Q: The target is a protein with an SMP-30/Gluconolactonase/LRE-like domain: MFDAPRGRGPYGICTTSDGSVYYASLAGNYIARINPAGGSVTVLEPPAARQGARRVWADSRGRLWVSEWNAGQIALYDPGTGRWREWRLPGSNPMAYAVYVDDHDLVWVSDWGANALVQFDPAHETFDVLKLPSAEAGVRQLLGRSGEVWGAESGVDKLVVVRPK

The starting design is a 70-residue minibinder: RNYSVSEIETSEKSLARAYELTGAKSFEELKIKVMLSPKLDIKEKDGKVTIRFEDNGKKVKLLAEVVGSE

Modelled complex:
């Protein structure tokens, strides 16, 4: 098993069930797939120019969801077809940092421009914007467990939790 | 479906203890250890939150309070 790359550029890392490892390179504007059998690397570039791929997370079907910091988007890469789709986050100045896919295949993104956590439902292509109580919360990481999404508010040194009502 | 959004502030003392026990060097590293814990238990009552997790066989506790909600 390969260790996750560290250092400048690559942010976010995930594995898919077939053993592939994916990571994002913000400065490189790509995600990369590492093949576990030989360690070969395939560069996968989202179509938007200079989009700033920052984090990557896999859904239950092995598809890759990418936050695009500079473009203010979420992107989907389907390894089965080799195709990309992109959606701009709502709001006037979206800045997509963290991405997490929950156990219902809903996509969660931290949007620093909106100071919010944004949920995207890929089946209906709909967004739900959840404003954060603290200004400039700066959520850099999202993780989740059964029914909850947790974030680290690095700008204010708090945790945030999202739960269904 | 509506969601609640709650902010949680850990106590300074319990956070310092957790850094000592886990060897974590940053808040982000500590959060990752919490989320990867094989035995994670989070309880909330009356706005007080207790997070219990395991790191390399050591039991670690974080005490926190809900301080904001939307």
């Amino acid at each position: 098993m390969f260790d996750a790359p560290r250092g400048r550029g690559p942010y976010g890392i995930c594995t898919t069930s077939d053993g592939s490892v994916y990571y994002a390179s913000l400065a490189g504007n790509y995600i990369a797939r590492i093949n576990p059998a030989g360690g070969s690397v395939t560069v996968l570039e989202p179509p938007a120019a200079r989009q700033g791929a920052r984090r990557v997370w896999a859904d239950s079907r092995g598809r890759l969801w990418v936050s695009e910091w500079n473009a203010g988007q979420i992107a989907l890469y389907d390894p089965g077809t080799g195709r990309w789709r992109e959606w701009r986050l709502p709001g006037s100045n979206p800045m997509a940092y963290a991405v997490y896919v929950d156990d219902h295949d809903l996509v969660w993104v931290s949007d620093w421009g909106a100071n919010a956590l944004v949920q995207f439902d890929p089946a209906h292509e709909t967004f739900d914007v959840l404003k954060l109580p603290s200004a400039e919360a700066g959520v850099r990481q999202l993780l989740g467990r059964s029914g909850e999404v947790w974030g680290a508010e690095s700008g204010v040194d708090k945790l945030v939790v999202v739960r269904p009502k | 479906r509506n969601y609640s959004v709650s902010e949680i502030e850990t106590s300074e003392k319990s956070l310092a203890r957790a850094y000592e026990l886990t060897g974590a060097k940053s808040f982000e590293e500590l959060k990752i250890k919490v989320m990867l814990s094989p035995k994670l238990d989070i309880k909330e009552k009356d706005g007080k939150v207790t997070i219990r997790f395991e790191d390399n066989g050591k039991k670690v506790k974080l005490l926190a309070e809900v301080v904001g909600s939307e």

Where do they meet?

A: The binder's first strand pairs with the target's L159 to K165 stretch through backbone hydrogen bonds, while its second helix lies against target Q141, L143 and A152. All structures and binding effects here are computed, not measured. Residues numbered above 100 are the target's; lower numbers are the binder's unless stated otherwise.

Q: E44K+I51T: keep or toss, binding-wise?

A: Toss; predicted binding worsens. E44 forms a salt bridge with target R163, and I51 grazes L159. A lysine could repel that arginine, but the variant cannot be placed reliably, and neither mutation can be blamed alone.

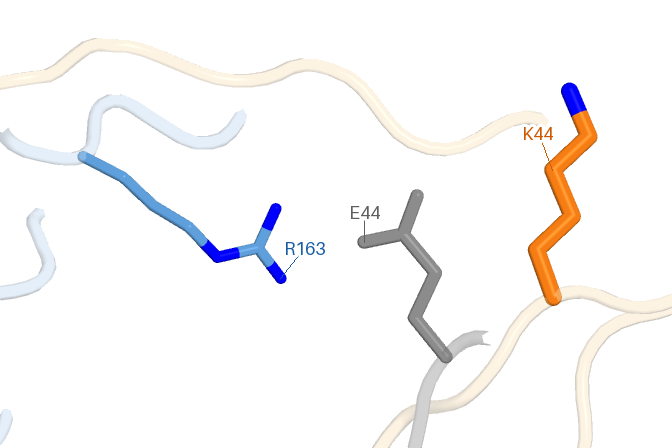
E44K overlaid on the earlier pose near target R163, with the old side chain gray, the new one orange and the target's residues blue. Here and below, any dashes link polar atoms that lie close in one sampled model; the description keeps to bonds found in a majority of the models.

Q: If V5K+E70F were made, would binding suffer?

A: Yes, badly, in the prediction. V5 rests on target L130 and E70 on P133, while the variant has no trustworthy pose. Putting a charge against a leucine is plausibly costly, though E70F may contribute.

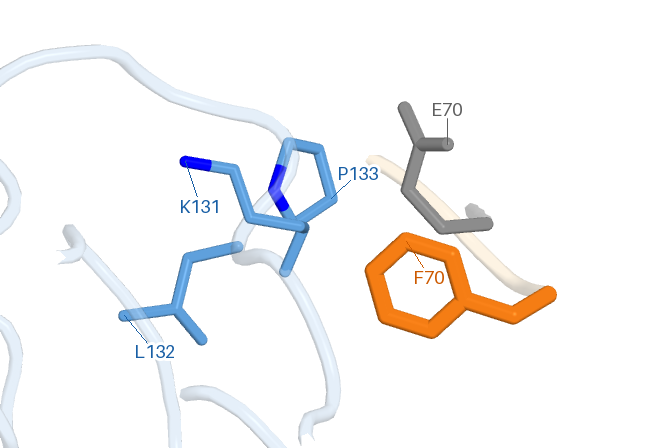
E70F overlaid on the earlier pose beside target K131, L132 and P133.

Q: Is Y3F+I42V an upgrade?

A: No, more of a predicted sidegrade. F3 loses the tyrosine's hydrogen bond to target Q119 but keeps its packing, including W108, L130 and V162. V42 still meets W150 and adds R145. The ring at position 3 seems to matter more than its hydroxyl.

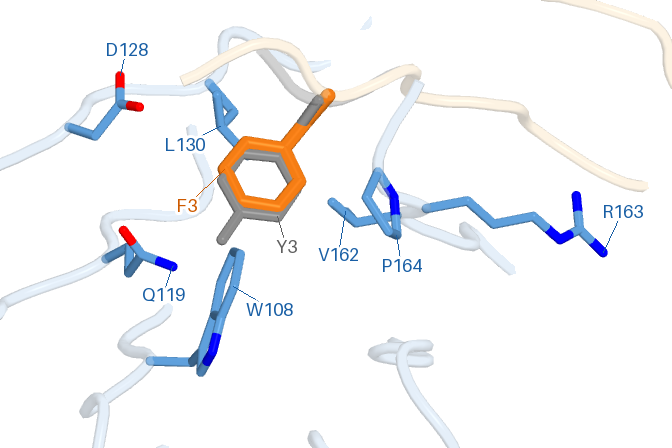
Y3F among target W108, Q119, L130, V162 and P164.

Q: What does E7I+M35T do to the strength of the complex?

A: Weakens it, as modelled. E7 hydrogen-bonds to target S134 and forms a salt bridge with K158, while M35 lies on L143 and G144. Isoleucine cannot make those polar bonds and threonine has less reach than methionine, but with the variant's placement uncertain, either could be responsible.

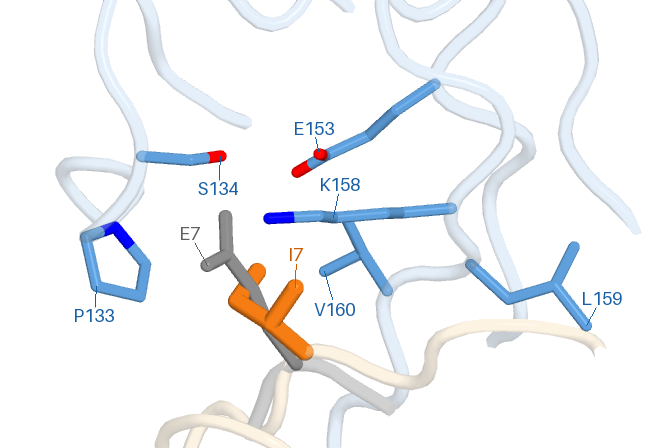
E7I near target P133, S134, E153 and K158.

Q: What would you expect from S4N?

A: Expect roughly unchanged binding. The serine's side-chain hydrogen bond to target R163 disappears, but the bond between their backbones survives, as does contact with K165. The strand pairing probably matters most here.

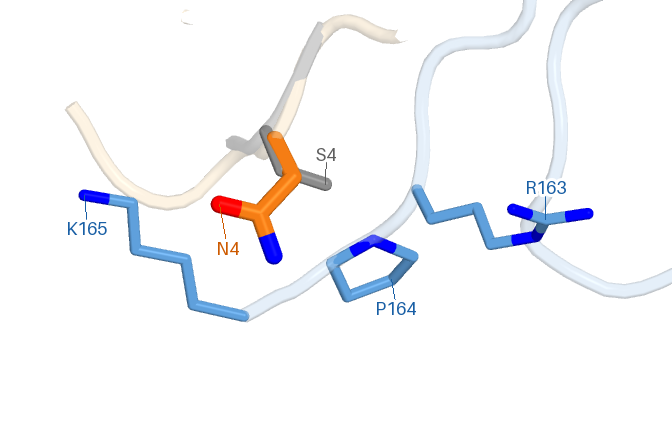
S4N beside target R163, P164 and K165.

Q: Is it correct that F27R+E70K outperforms the current lead?

A: No, predicted performance is on par, so the starting design still leads. Position 27 trades packing on target A152, K158 and L159 for a salt bridge with D157, which may compensate. K70 touches P133 just as the glutamate does.

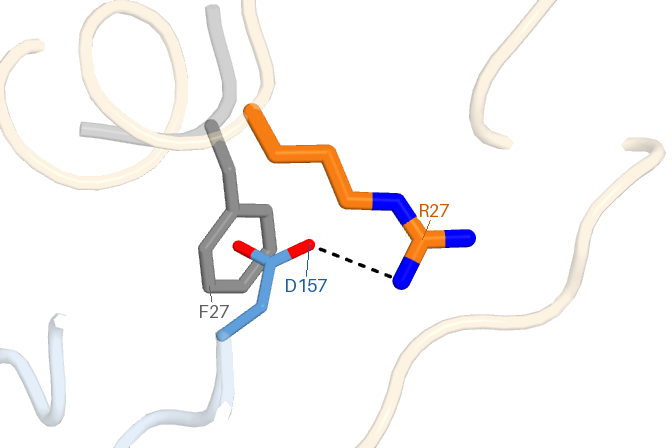
F27R near target D157, with the old binder overlaid on the new pose.

Q: E7T+I8L: keep or toss?

A: Keep; predicted binding improves, making this the current lead. T7 still hydrogen-bonds to target S134 and, while giving up the K158 salt bridge, removes a negative charge from beside E153. L8 retains W150 packing and the backbone bond to L159, but loses V161. Relief of repulsion is a plausible cause, although this trial does not separate the mutations.

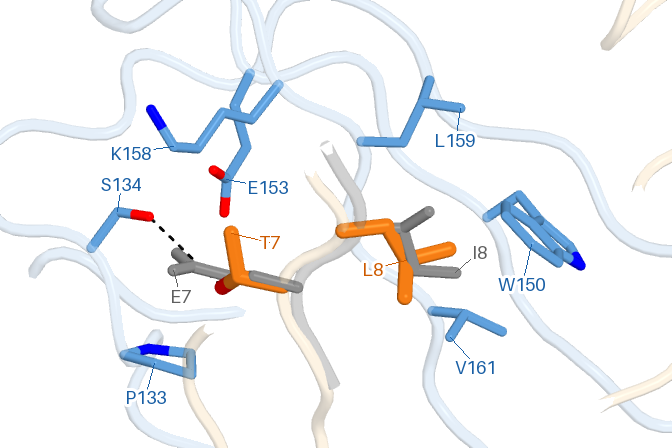
E7T+I8L with target S134, W150, E153, K158 and L159.

Q: Would binding suffer with T10I?

A: No, it is predicted to hold steady. T10 has no consistent target contact, whereas I10 reaches target L159. Meanwhile T7 slips off P133, perhaps offsetting the gain. The current lead stays.

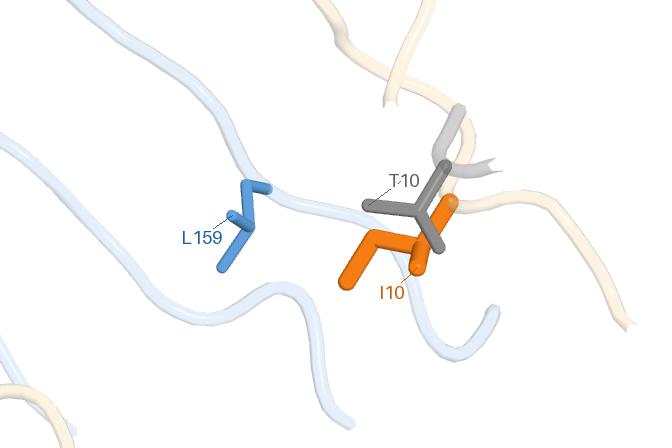
T10I beside target L159.

Q: Is V49F an upgrade?

A: Yes, a predicted upgrade, and it is carried forward. V49, on the third strand, makes no lasting contact with the target, but F49 meets W150. The larger ring probably spans a gap, joining binder L8 and I42 around that tryptophan.

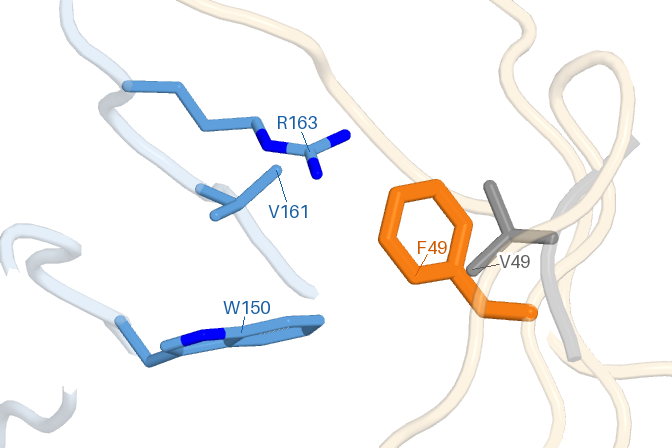
V49F near target W150, V161 and R163.

Q: What does S4W do to the strength of the complex?

A: Weakens it, by prediction. W4 keeps the backbone bond to target R163 and the K165 contact, losing the serine's extra hydrogen bond. S4N loses that bond harmlessly, so the contacts do not explain the drop. Tryptophan's bulk may suit this spot poorly.

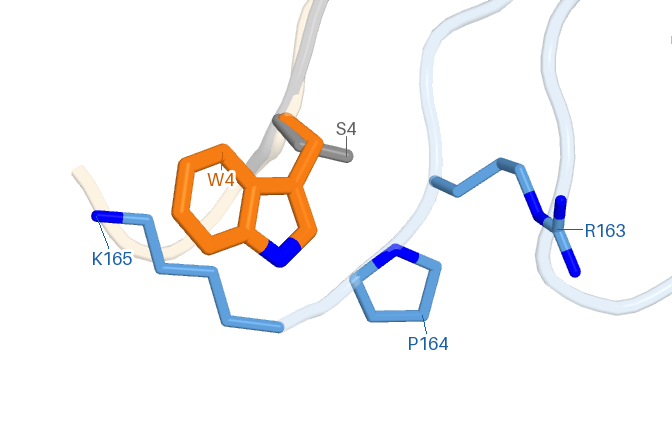
S4W beside target R163, P164 and K165.

Q: What would you expect if V5M were applied?

A: Expect weaker binding, likely. V5 fits against target L130, P133 and V162, and methionine adds K131, L132 and V160. However, binder T7 and E70 both lose P133, and S4 loses its side-chain bond to R163. The longer residue may gain contacts at its neighbours' expense.

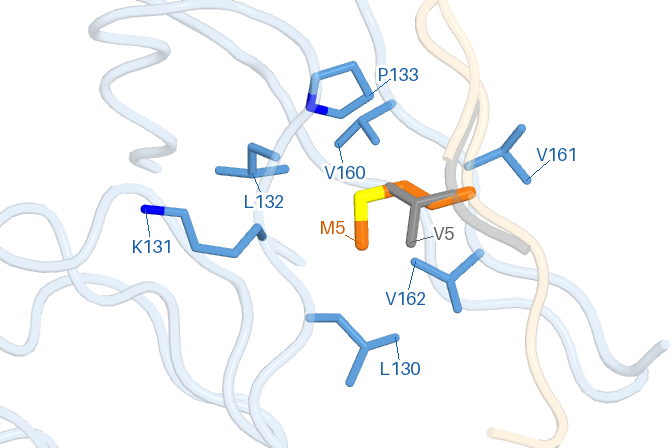
V5M against target L130 to P133 and V160 to V162.

Q: Is it fair to say S4D+E70Q outperforms the current lead?

A: No, the two are computed to be on par. D4 preserves the backbone bond to target R163 and the K165 contact, and Q70 stays on P133. Neither new side chain gains a partner.

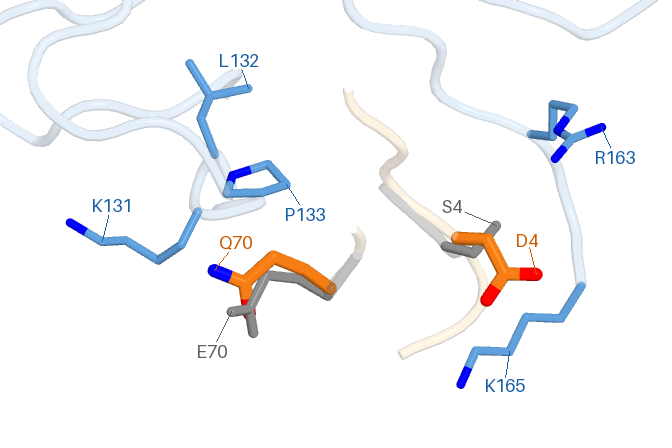
S4D+E70Q with target P133, R163 and K165.

Q: L8A+L40A: keep or toss?

A: Toss; predicted binding worsens greatly. A8 keeps its backbone bond to target L159 but no longer packs against W150 or L159. Loop position 40, previously without a stable contact, gains a backbone hydrogen bond to R145, while S4 and E28 each lose a hydrogen bond. A hole in the hydrophobic interface at position 8 is the likely cost, though L40A may share the blame.

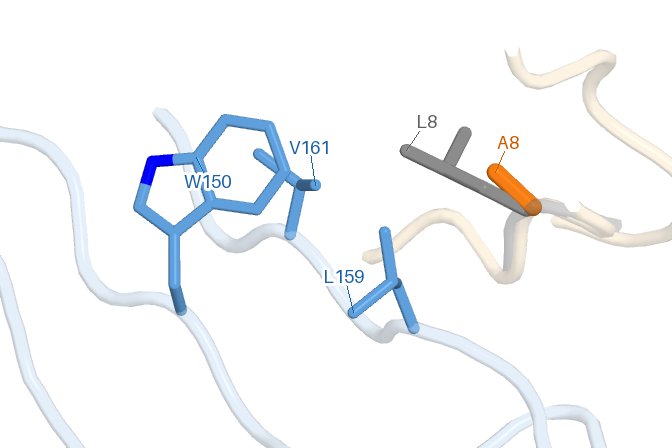
L8A beside target W150, L159 and V161.

Q: If R1Q+T10I were made, would binding suffer?

A: No, predicted binding actually improves, and both join the current lead. R1 only brushes target D128, and Q1 has no regular partner. I10 turns a glancing contact with L159 into proper packing. Since T10I alone is neutral in an earlier design, the gain could reflect R1Q, the presence of F49, or the combination.

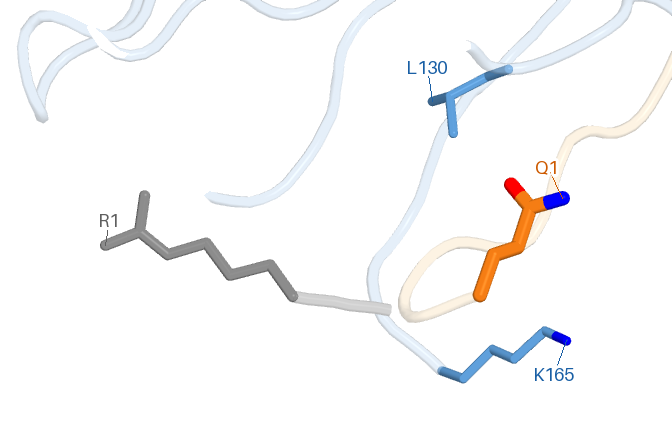
R1Q with target L130 and K165, the old binder overlaid on the new pose.

Q: Is K31F an upgrade?

A: Yes, the model makes it an upgrade and the current lead. K31, on the second helix, hydrogen-bonds to target Q141 and S154. F31 gives up those bonds and nestles among Q141, L143, W150, G151, A152 and L159, while binder F27 also gains packing. This largely nonpolar patch appears to prefer a hydrophobic side chain to a charged one.

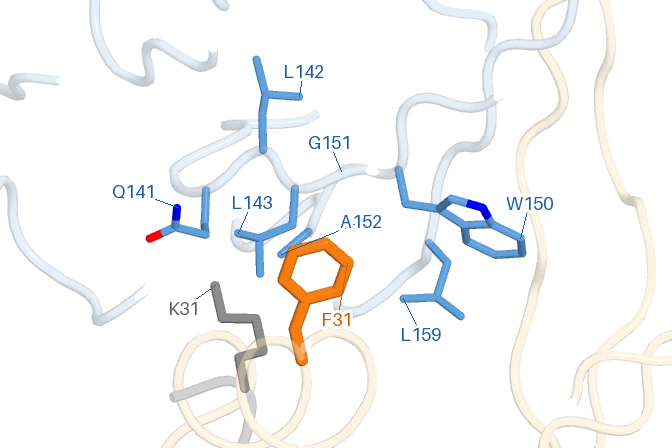
K31F among target Q141, L143, W150, A152 and L159.

Q: What does V5M+F49V do to the strength of the complex?

A: Nothing notable is predicted, so V5 and F49 stay. M5 gains target L132 and V160 but loses P133, and V49 lets go of W150. Earlier trials suggest both should hurt. Perhaps the interface is now more forgiving, but the contacts do not settle it.

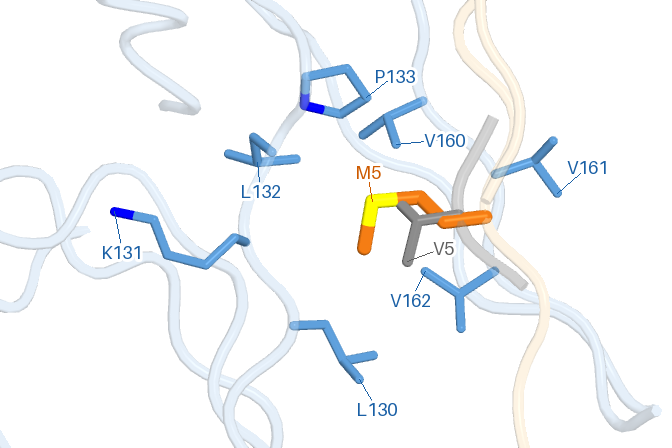
V5M near target L130, L132, P133, V160 and V162.

Q: What would you expect from E44W?

A: Expect about the same binding. The salt bridge to target R163 gives way to a faint touch from tryptophan. That bridge seems dispensable here, so its loss alone may not explain the E44K+I51T result.

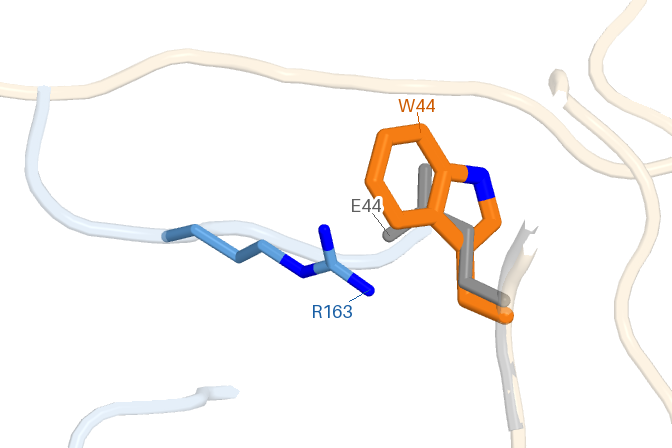
E44W beside target R163.

Q: Is it correct that F31L outperforms the current lead?

A: No, modelled performance is level, and F31 stays. Leucine keeps target L143, W150, G151 and A152 but loses Q141 and L159. Binder E28 switches its salt bridge from target R55 to R140. Position 31 seems to need hydrophobic bulk without requiring a ring.

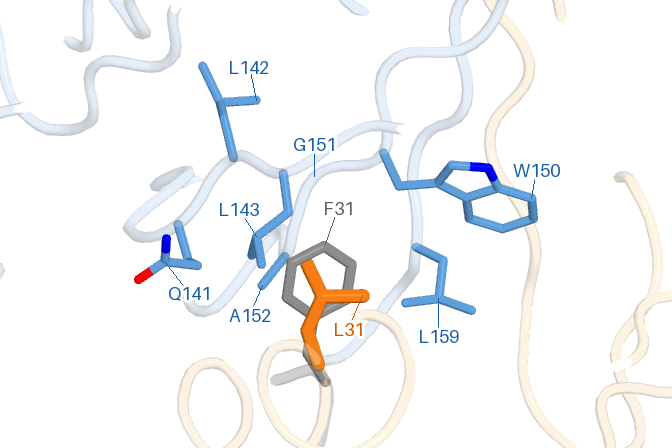
F31L among target L143, W150, G151 and A152.

Q: S4D by itself: keep or toss?

A: Either; predicted binding is unaffected, and serine stays. Both residues pair with the backbone of target R163 and touch K165. Despite those positive neighbours, aspartate forms no salt bridge.

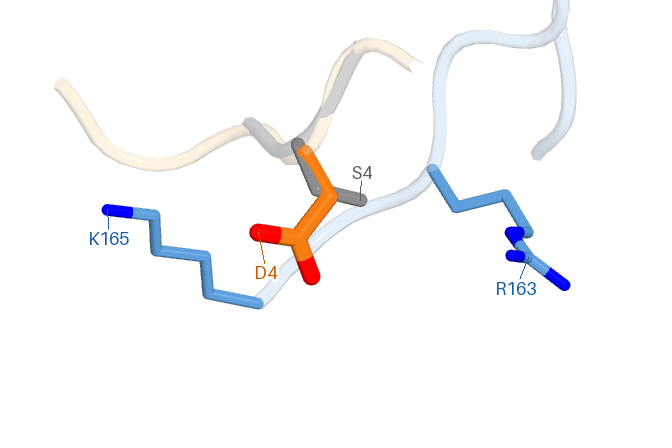
S4D beside target R163 and K165.

Q: Which design comes out best overall?

A: The one carrying R1Q+E7T+I8L+T10I+K31F+V49F, which has a confidently modelled interface and is predicted to bind far better than the start: QNYSVSTLEISEKSLARAYELTGAKSFEELFIKVMLSPKLDIKEKDGKFTIRFEDNGKKVKLLAEVVGSE

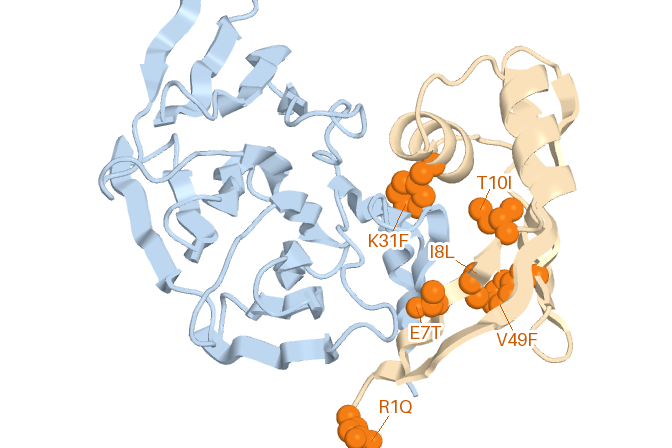
The whole final complex, with the target pale blue, the binder pale orange and the side chains that differ from the start as orange spheres.

Q: What does this target want from a binder?

A: The predictions favor a strand paired with target L159 to K165 through binder positions 2, 4, 6 and 8. Along it, they support an aromatic ring at 3, a compact valine at 5, and threonine at 7, which bonds to S134 without bringing a negative charge near E153.

They also favor hydrophobic cover over target L143, W150 and L159: leucine at 8, phenylalanine or leucine at 31, and phenylalanine at 49, though that last benefit depends on context. Binder I10, M35 and I42 complete the patch. Individual salt bridges seem less important, and positions 27, 44 and 70 tolerate some substitution.

The predictions discourage tryptophan at 4 and lysine at 31, and give no reason to put methionine at 5. On the weaker evidence of paired mutations, they also warn against lysine at 5 or 44, isoleucine at 7 with threonine at 35, and shrinking position 8 to alanine.